# Antibody Fv against a SinR family protein: mutation notes

## The starting design and how it sits

The target is a SinR family protein from Cystobacterineae; the chain used here may be one domain of it. The binder is an antibody Fv, a heavy-chain and a light-chain variable domain. Everything below is computed, not measured: the structures are models, and each effect is read from how favourably a structure prediction model scores the interface. Residues are numbered sequentially along each chain.

Target sequence: MFYVTYDLRAPGKNYESLWGRLAALGAKRVLESVWAVSVTGTATDVYNHLVPYIDNNDRLLVVNSADSTWTGRTVLADPRTV

Starting binder sequence: VH: QVQLVQSGAEVKKPGSSVKVSCKASGGRNTNLNVSWVRQAPGQGLEWMGWIIAEADKTNYAQKFQGRVIITADESSNTAYMELNSLKSEDTAVYYCAKEPRASVDLSSSDDEDGLGIWGQGTMVTVSS VL: DIVLTQTPLSLPVSLGDQASISCRSSQSLLHKNGNTYLHWYLQKPGQSPKLLIYKVSNRFSGVPDRFSGSGSGTDFTLKISRVEAEDLGVYFCSQVTESLRLTFGAGTKLELK

Co-folded model of the target and the binder:
């Protein structure tokens, strides 16, 4: 399981293709800018899959969750449902 | 494989509204990233809008802005398109469509693109 | 919105002919990421559209290799090397913008002479 988080920094750019790609992978939005996704690959593979859909000055972080444990408060979705 | 099954044909009077459903079923990682496209009799295809339910985002074609509402119910895996203030020129077949299933094996995949999965269409007839 | 102009609007053929359909856009379809989201669909009578070609030249799953797509920028072509009866119908090109807004060409009807 991976967590994907971003800072989107291109004013006036819509990031619909990024969100569409995440949804197409079966990702669930845990916080406004944090998604959980279950795919086969490395964190680098996830990063490379998503980077075409962001702008050059945006920030993207992918974290591999080694044991899929998590703790949270008032999340939008349970990341274990991916 | 993912299938899209739409609600049945409807006959409506001018000034009324119609709400067409599109249920997504089958396949792994079924998402509600759904586009709506209509086709008037003997005419071409016309994109109306889409929803990305997982992102809480919609986008509407300018022609339909203010008259179309696209929603989703993730618990029933169903998208909806509501068109208000119907006119006779809204008589058409209404389709839902979505992109192909994304590969979950990212080490080796190039994903397909475009609207690869289409519902069967819903005929909406607007007449007095 | 981006306008797609298809030519011809009607293409009469005999079975076994080669067919060629043009789609021209009002502006370049090249995205910042280097991709071009120009797609081709076939709609047979009484059926939903079916995806044939995505991103200019890639055949969708199950599409025979007699279909090929090419082009760049504003000028795109769909070719059928040997027309079969199952290929008859209306062909649409479409484009997707970076904000995922879609437009379709008016269609090209492939029909028997």
């Amino acid at each position: 399981m991976f967590y994907v988080t971003y800072d989107l920094r291109a004013p006036g750019k819509n990031y619909e293709s990024l969100w569409g790609r995440l949804a197409a992978l079966g990702a669930k939005r845990v916080l406004e800018s944090v998604w959980a996704v279950s795919v086969t690959g490395t964190a680098t593979d996830v990063y490379n899959h998503l980077v075409p859909y962001i702008d050059n000055n945006d920030r993207l972080l992918v974290v591999n969750s080694a044991d899929s444990t998590w703790t949270g408060r008032t999340v939008l979705a349970d990341p274990r449902t991916v | 494989q993912v299938q899209l099954v739409q609600s049945g044909a409807e006959v409506k009077k001018p000034g009324s509204s119609v709400k067409v459903s599109c249920k997504a079923s089958g396949g792994r990682n079924t998402n509600l990233n759904v586009s709506w496209v209509r086709q008037a009799p003997g005419q071409g295809l016309e994109w109306m809008g889409w929803i990305i339910a997982e992102a809480d985002k919609t986008n509407y074609a300018q022609k339909f802005q203010g008259r179309v509402i696209i929603t989703a119910d993730e618990s029933s895996n169903t998208a909806y398109m509501e068109l208000n203030s119907l006119k006779s020129e809204d008589t058409a077949v209404y389709y839902c469509a979505k992109e192909p299933r994304a590969s979950v094996d990212l080490s080796s995949s190039d994903d397909e693109d475009g609207l690869g999965i289409w519902g069967q269409g819903t005929m909406v007839t607007v007449s007095s | 919105d981006i306008v797609l102009t298809q030519t011809p609007l009607s293409l009469p053929v005999s079975l076994g002919d080669q067919a060629s359909i043009s789609c021209r856009s009002s502006q370049s379809l090249l995205h910042k990421n280097g991709n071009t989201y120009l797609h081709w669909y076939l709609q047979k009578p009484g059926q939903s559209p079916k995806l044939l070609i995505y991103k200019v030249s890639n055949r969708f799953s199950g599409v025979p290799d007699r279909f090929s797509g090419s082009g760049s920028g504003t000028d795109f072509t769909l070719k059928i090397s040997r027309v079969e009866a199952e290929d008859l119908g209306v062909y649409f090109c479409s484009q997707v913008t970076e904000s995922l807004r879609l437009t379709f060409g008016a269609g090209t009807k492939l029909e028997l002479k």

In the starting model the heavy-chain does most of the work. Its CDR-H2 lies over the target's helix, with W50 against E16 and with I52, A55 and K57 against W19. E54 reaches A23 and W35. In CDR-H1, the side chain of N31 hydrogen-bonds to the backbone of the target's A23.

CDR-H3 covers the middle of the site. E99 and D111 form salt bridges with the target's R21, and A102 rests on A24 and L25. V104 and L106 both pair backbone to backbone with T40, while the L106 side chain sits among V39, D45, V46 and H49. The light-chain adds a smaller patch: N33 on P52, S99 on N14, and L100 on E16 and S17.

## CDR-H3 opposite V39 and T40

The first mutant carried heavy-chain V104→R, in the middle of CDR-H3. The mutation is predicted to be advantageous, by a plain margin. V104 had met the target only through its backbone pairing with T40. R104 kept that pairing, and its side chain added a hydrogen bond to the backbone of L25 and contact with V39. The likely reason is reach: arginine is longer than valine and ends in a polar group. R104 was carried into the parent sequence.

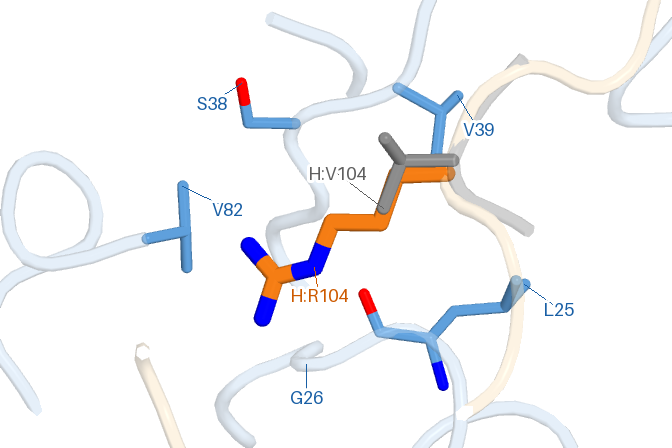
Close-up of heavy-chain V104→R, with the old side chain in gray, the new one in orange and the target's L25, G26, S38, V39 and V82 in blue. Here and below, any dashes link polar atoms that lie close in one sampled model; a bond that most other predictions lack is treated as absent in the text.

Two residues along, the next mutant carried heavy-chain L106→V. Predicted binding was essentially unchanged, and the parent sequence kept L106. Leucine had packed among the target's V39, D45, V46 and H49. Valine touched all four, added L25, and preserved the backbone pairing with T40, although the neighbouring R104 lost its contact with V39. Both side chains are nonpolar, which probably explains why the swap made so little difference.

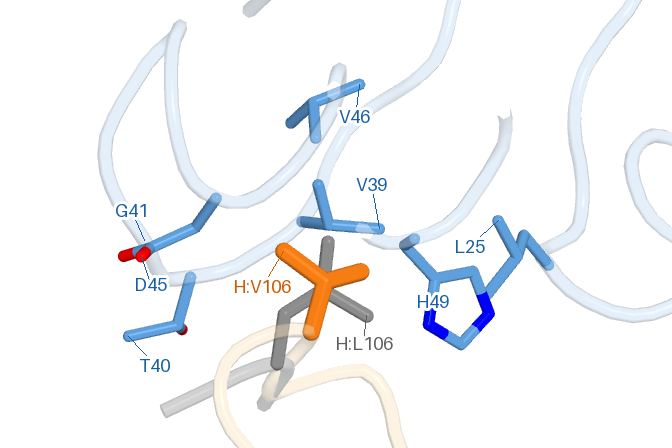
Close-up of heavy-chain L106→V, with the target's L25, V39, T40, G41, D45, V46 and H49.

## Three heavy-chain loops together

This mutant changed one residue in each heavy-chain loop: N33→D in CDR-H1, K57→W in CDR-H2 and D105→H in CDR-H3. Predicted affinity fell sharply, and the parent sequence stayed as it was. Beforehand, N33 had only a slight contact with the target's G20, K57 lay against W19, and D105 lay against T40. With all three mutations in place, the model no longer settled on a trustworthy arrangement of the complex, so there are no new contacts to interpret. The loss belongs to the trio, and nothing here shows which member caused it.

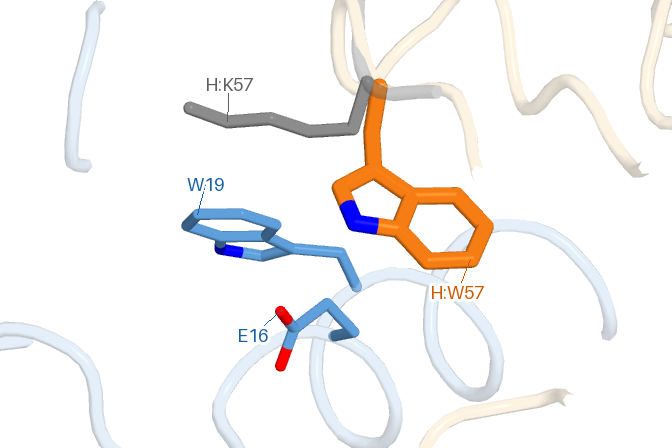
Close-up of heavy-chain K57→W, with the target's E16 and W19.

## CDR-H3 and CDR-L3 around the helix

Heavy-chain R101→Q came next, near the start of CDR-H3. It is predicted to be tolerated, with no meaningful change, and R101 remained in the parent sequence. Neither side chain held a lasting contact with the target. That fits the result: removing a positive charge that is not engaged should cost little.

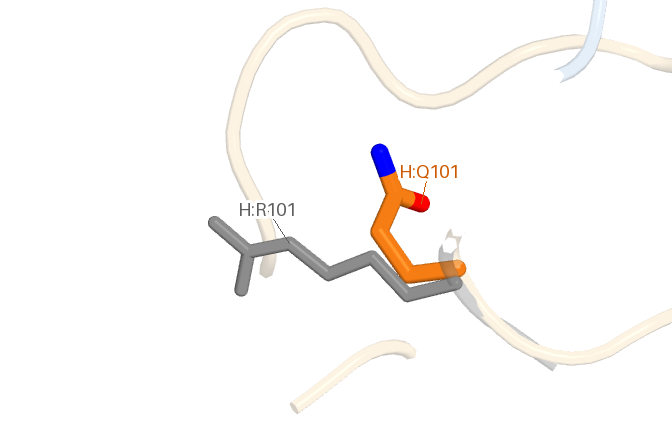
Close-up of heavy-chain R101→Q, where no target residue is close enough to be drawn.

On the other chain, a mutant carried light-chain L100→I in CDR-L3. It underperformed the parent sequence in silico and was not kept. L100 had packed against the target's E16 and S17, whereas I100 turned up against N14 instead. Light-chain S99 lost its own contact with N14, while heavy-chain I52 gained E16 and light-chain N33 gained P52. Isoleucine is as greasy as leucine but branches closer to the backbone, so side-chain shape may be what matters here.

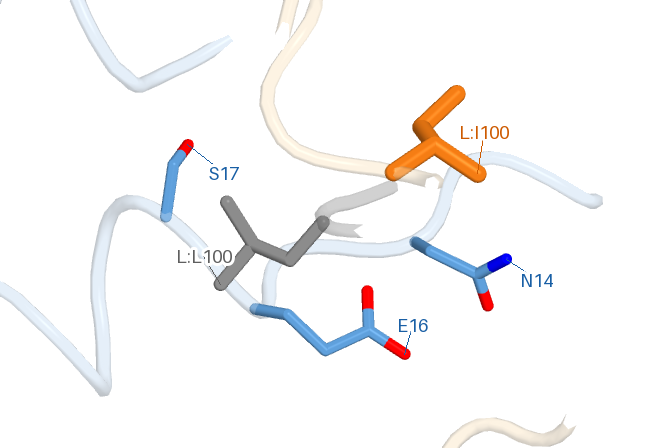
Close-up of light-chain L100→I, with the target's N14, E16 and S17.

Back in CDR-H3, the next mutant carried heavy-chain A102→D. The mutation is expected to reduce affinity, and A102 was retained. Alanine had nestled against the target's A24 and L25, but aspartate kept no steady contact. Around it, D111 lost its salt bridge with R21, R104 lost its hydrogen bond to the L25 backbone, and the backbone of E54 lost its hydrogen bond to R29. R101 also moved near R21, placing two positive charges close together. One gain, a hydrogen bond from the N29 side chain to the A24 backbone, did not make up for this. A charged side chain is probably a poor match for the nonpolar A24 and L25.

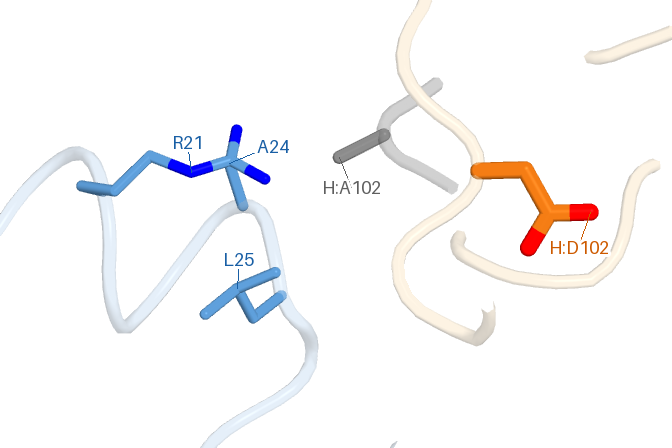
Close-up of heavy-chain A102→D, with the target's R21, A24 and L25.

## CDR-H2 over W19, and CDR-L3 again

Heavy-chain I52→Y placed a larger aromatic residue in CDR-H2, above the target's helix. It is predicted to be damaging, and the parent sequence kept I52. Isoleucine had packed on W19; tyrosine did the same and also reached G20. Light-chain N33 gained P52 as well. Against these gains, N31 lost its packing on A23 and R104 lost its hydrogen bond to the L25 backbone. The extra bulk may have disturbed neighbouring contacts more than it added at its own position.

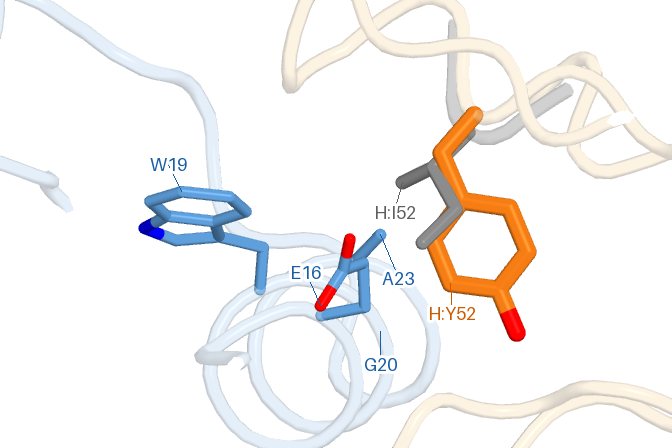
Close-up of heavy-chain I52→Y, with the target's E16, W19, G20 and A23.

The light-chain position 100 was then revisited with L100→V. Predicted binding was reduced, so leucine stayed. Unlike isoleucine, valine remained against the same target residues as leucine, E16 and S17, and the contacts alone do not explain the drop. Valine is smaller, and may simply fill the space less well.

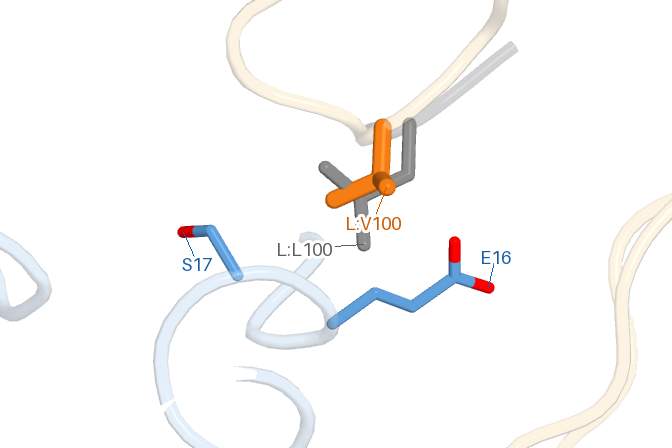
Close-up of light-chain L100→V, with the target's E16 and S17.

## CDR-H3 at T40, then CDR-H1 with the end of CDR-H3

Heavy-chain D105→N removed a negative charge while barely altering size. Predicted affinity held steady, and D105 stayed in the parent sequence. Both residues packed against the target's T40, and N29 picked up a contact with V82. The charge at position 105 seems to matter little, as might be expected beside an uncharged threonine.

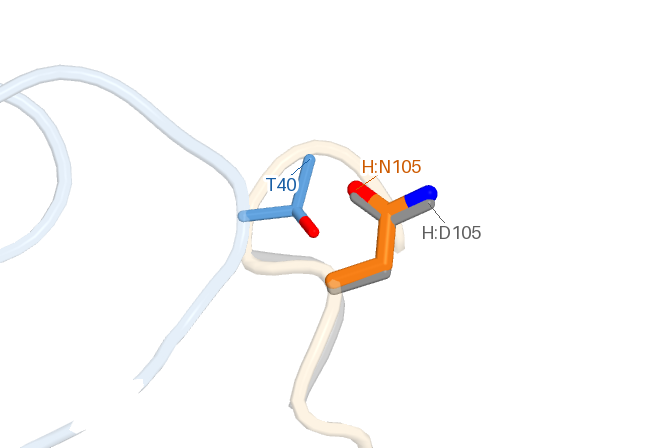
Close-up of heavy-chain D105→N, with the target's T40.

The next mutant combined three heavy-chain mutations: T30→I in CDR-H1, and E112→V and D113→Q near the end of CDR-H3. It outperformed its parent in silico by a large margin, and all three mutations were carried forward. None of the original residues had a steady contact with the target. Afterwards I30 still had none, and V112 and Q113 only grazed R21.

The clearer changes lay elsewhere. E99 formed a salt bridge with R21, the N29 side chain hydrogen-bonded to the G26 backbone, and the R101 side chain did so to the L25 backbone. In exchange, R104 lost its L25 hydrogen bond and its packing on V39, and E54 lost A23. The benefit may therefore be indirect, through neighbouring residues. It belongs to the three mutations jointly, since none was tested alone.

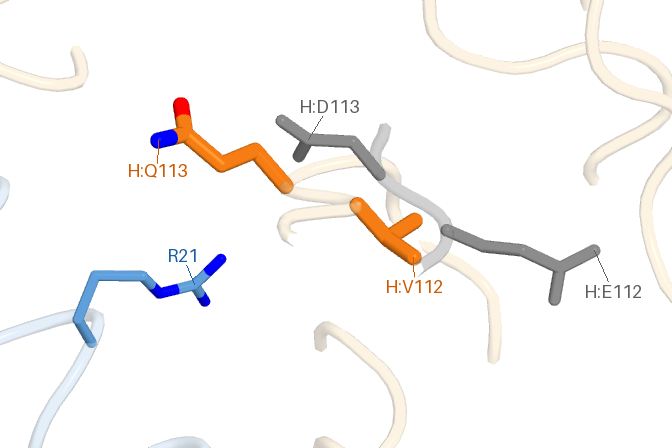
Close-up of heavy-chain D113→Q / E112→V, with the target's R21.

## CDR-H1 beside G20

Heavy-chain N33→F put an aromatic ring at a position where asparagine had made only glancing contact with the target's G20 and A23. The mutation is expected to enhance affinity, by a plain margin, and F33 entered the parent sequence. Phenylalanine packed firmly on G20, and N29 gained contact with V82, while R101 lost its hydrogen bond to the L25 backbone. The larger, nonpolar ring probably covers the bare glycine better than a small polar side chain could.

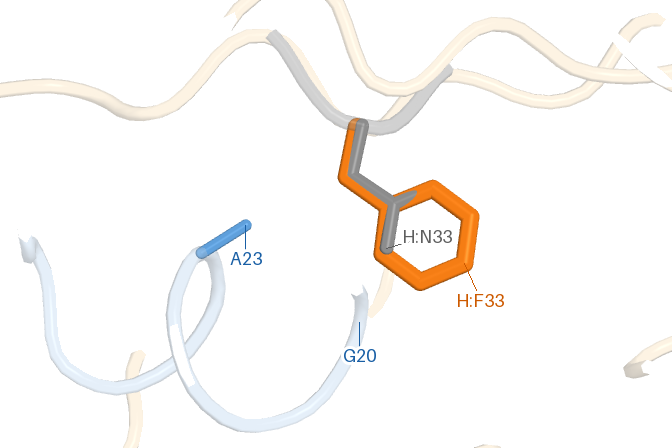
Close-up of heavy-chain N33→F, with the target's G20 and A23.

## D110, S99 and R28

Heavy-chain D110→E lengthened an acidic side chain late in CDR-H3. Predicted binding was about the same, and D110 was kept. The aspartate had brushed the target's R21, and the glutamate made no steady contact. Because the original contact was so slight, there was little to lose.

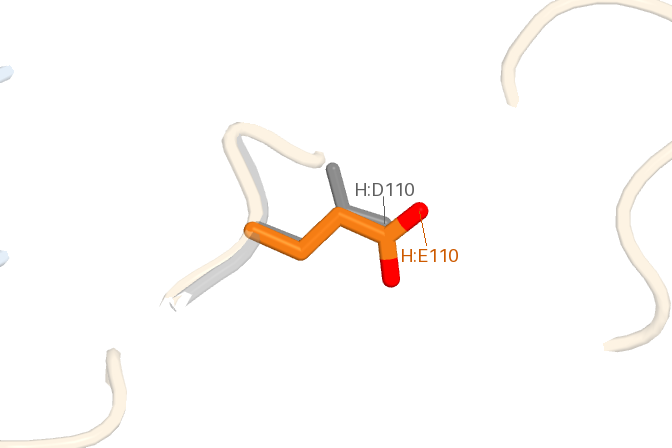
Close-up of heavy-chain D110→E, where no target residue is close enough to be drawn.

Light-chain S99→Q, in CDR-L3, is likewise predicted to be tolerated, without gain, and S99 remained. Serine had packed on the target's N14; glutamine met N14 and E16 only lightly. At the same time, heavy-chain E54 formed a salt bridge with K28, which may have offset the weaker contact.

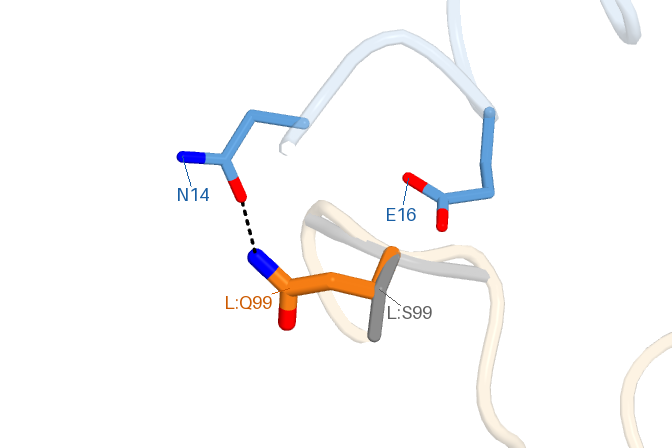
Close-up of light-chain S99→Q, with the target's N14 and E16.

Heavy-chain R28→Q, at the start of CDR-H1, also left predicted affinity level, and R28 stayed in place. The arginine side chain had hydrogen-bonded to the backbone of the target's V82, and glutamine held no steady contact. That bond apparently contributes little to the predicted interface, perhaps because it lies at the very end of the target chain.

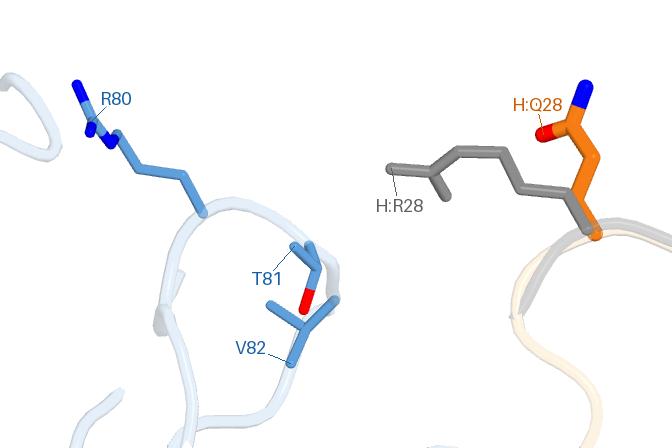
Close-up of heavy-chain R28→Q, with the target's R80, T81 and V82.

## CDR-H2, CDR-H3 and CDR-L3 combined

This mutant joined heavy-chain K57→F and R104→M with light-chain E98→N. Predicted affinity fell, and none of the three was kept. F57 packed on the target's W19, as K57 had, and added E16. The backbone of N98 hydrogen-bonded to S17, which E98 had only grazed. M104 kept the backbone pairing with T40 but lost the side-chain hydrogen bond R104 had made to S38.

Elsewhere, the A55 backbone bonded to R29, E74 formed a salt bridge with K28, and D111 hydrogen-bonded to H49. The E54 backbone lost R29, N29 lost its packing on G26, and D111 lost its packing on R21. Methionine cannot replace arginine's polar contact, which may have contributed, but the three effects were never separated.

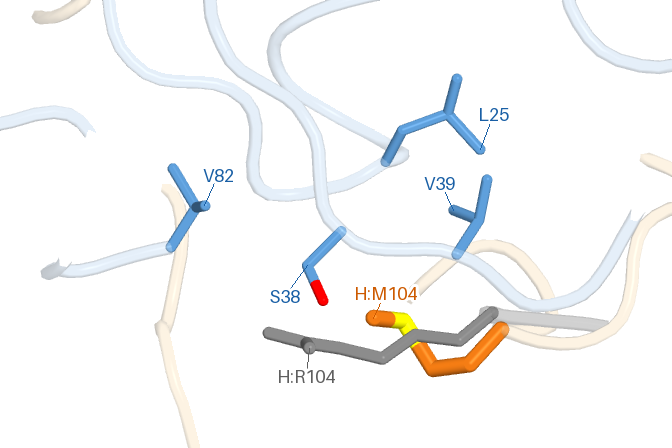
Close-up of heavy-chain R104→M, with the target's L25, S38, V39 and V82.

## The final sequence

The best design overall was the parent sequence carrying heavy-chain T30→I / N33→F / V104→R / E112→V / D113→Q, with the light-chain unchanged. It is predicted to be far better than the starting design.

Final binder sequence: VH: QVQLVQSGAEVKKPGSSVKVSCKASGGRNINLFVSWVRQAPGQGLEWMGWIIAEADKTNYAQKFQGRVIITADESSNTAYMELNSLKSEDTAVYYCAKEPRASRDLSSSDDVQGLGIWGQGTMVTVSS VL: DIVLTQTPLSLPVSLGDQASISCRSSQSLLHKNGNTYLHWYLQKPGQSPKLLIYKVSNRFSGVPDRFSGSGSGTDFTLKISRVEAEDLGVYFCSQVTESLRLTFGAGTKLELK

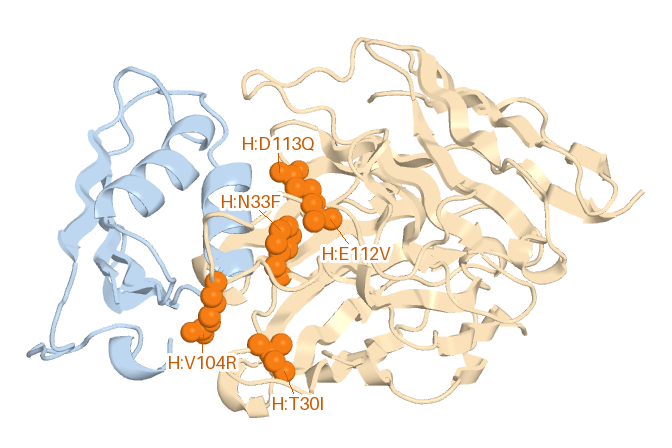
The whole final complex, with the target in pale blue, the binder in pale orange and the side chains that differ from the start as orange spheres.

## What this target wants from a binder

The predictions favor a heavy-chain that covers the target's helix from E16 to L25 and pairs with T40 through the CDR-H3 backbone. At position 104, a long side chain with a polar, charged end is preferred: arginine improved on valine by itself, and its replacement by methionine appeared only in a weaker trio. Position 106 needs a nonpolar residue, and leucine and valine serve about equally. Position 102 suits small, nonpolar alanine against A24 and L25; aspartate is best avoided.

Over W19 and G20, the computed results favor phenylalanine at position 33 and isoleucine rather than tyrosine at 52. Aspartate at 33 was seen only in the trio that failed badly. Lysine at 57 is the safe choice, though the evidence is weak, because tryptophan and phenylalanine were tried there only within losing combinations.

R21 calls for acidic partners, a role E99 and D111 play in the final model, although neither was mutated. More acid nearby is not clearly useful: replacing E112 and D113, together with T30, came with a large predicted gain that cannot be divided among the three.

On the light-chain, position 100 favors leucine, since both isoleucine and valine were predicted to be worse. Heavy-chain positions 28, 101, 105 and 110 and light-chain position 99 tolerated the single changes tried, so they offer room for adjustment but little sign of improved binding.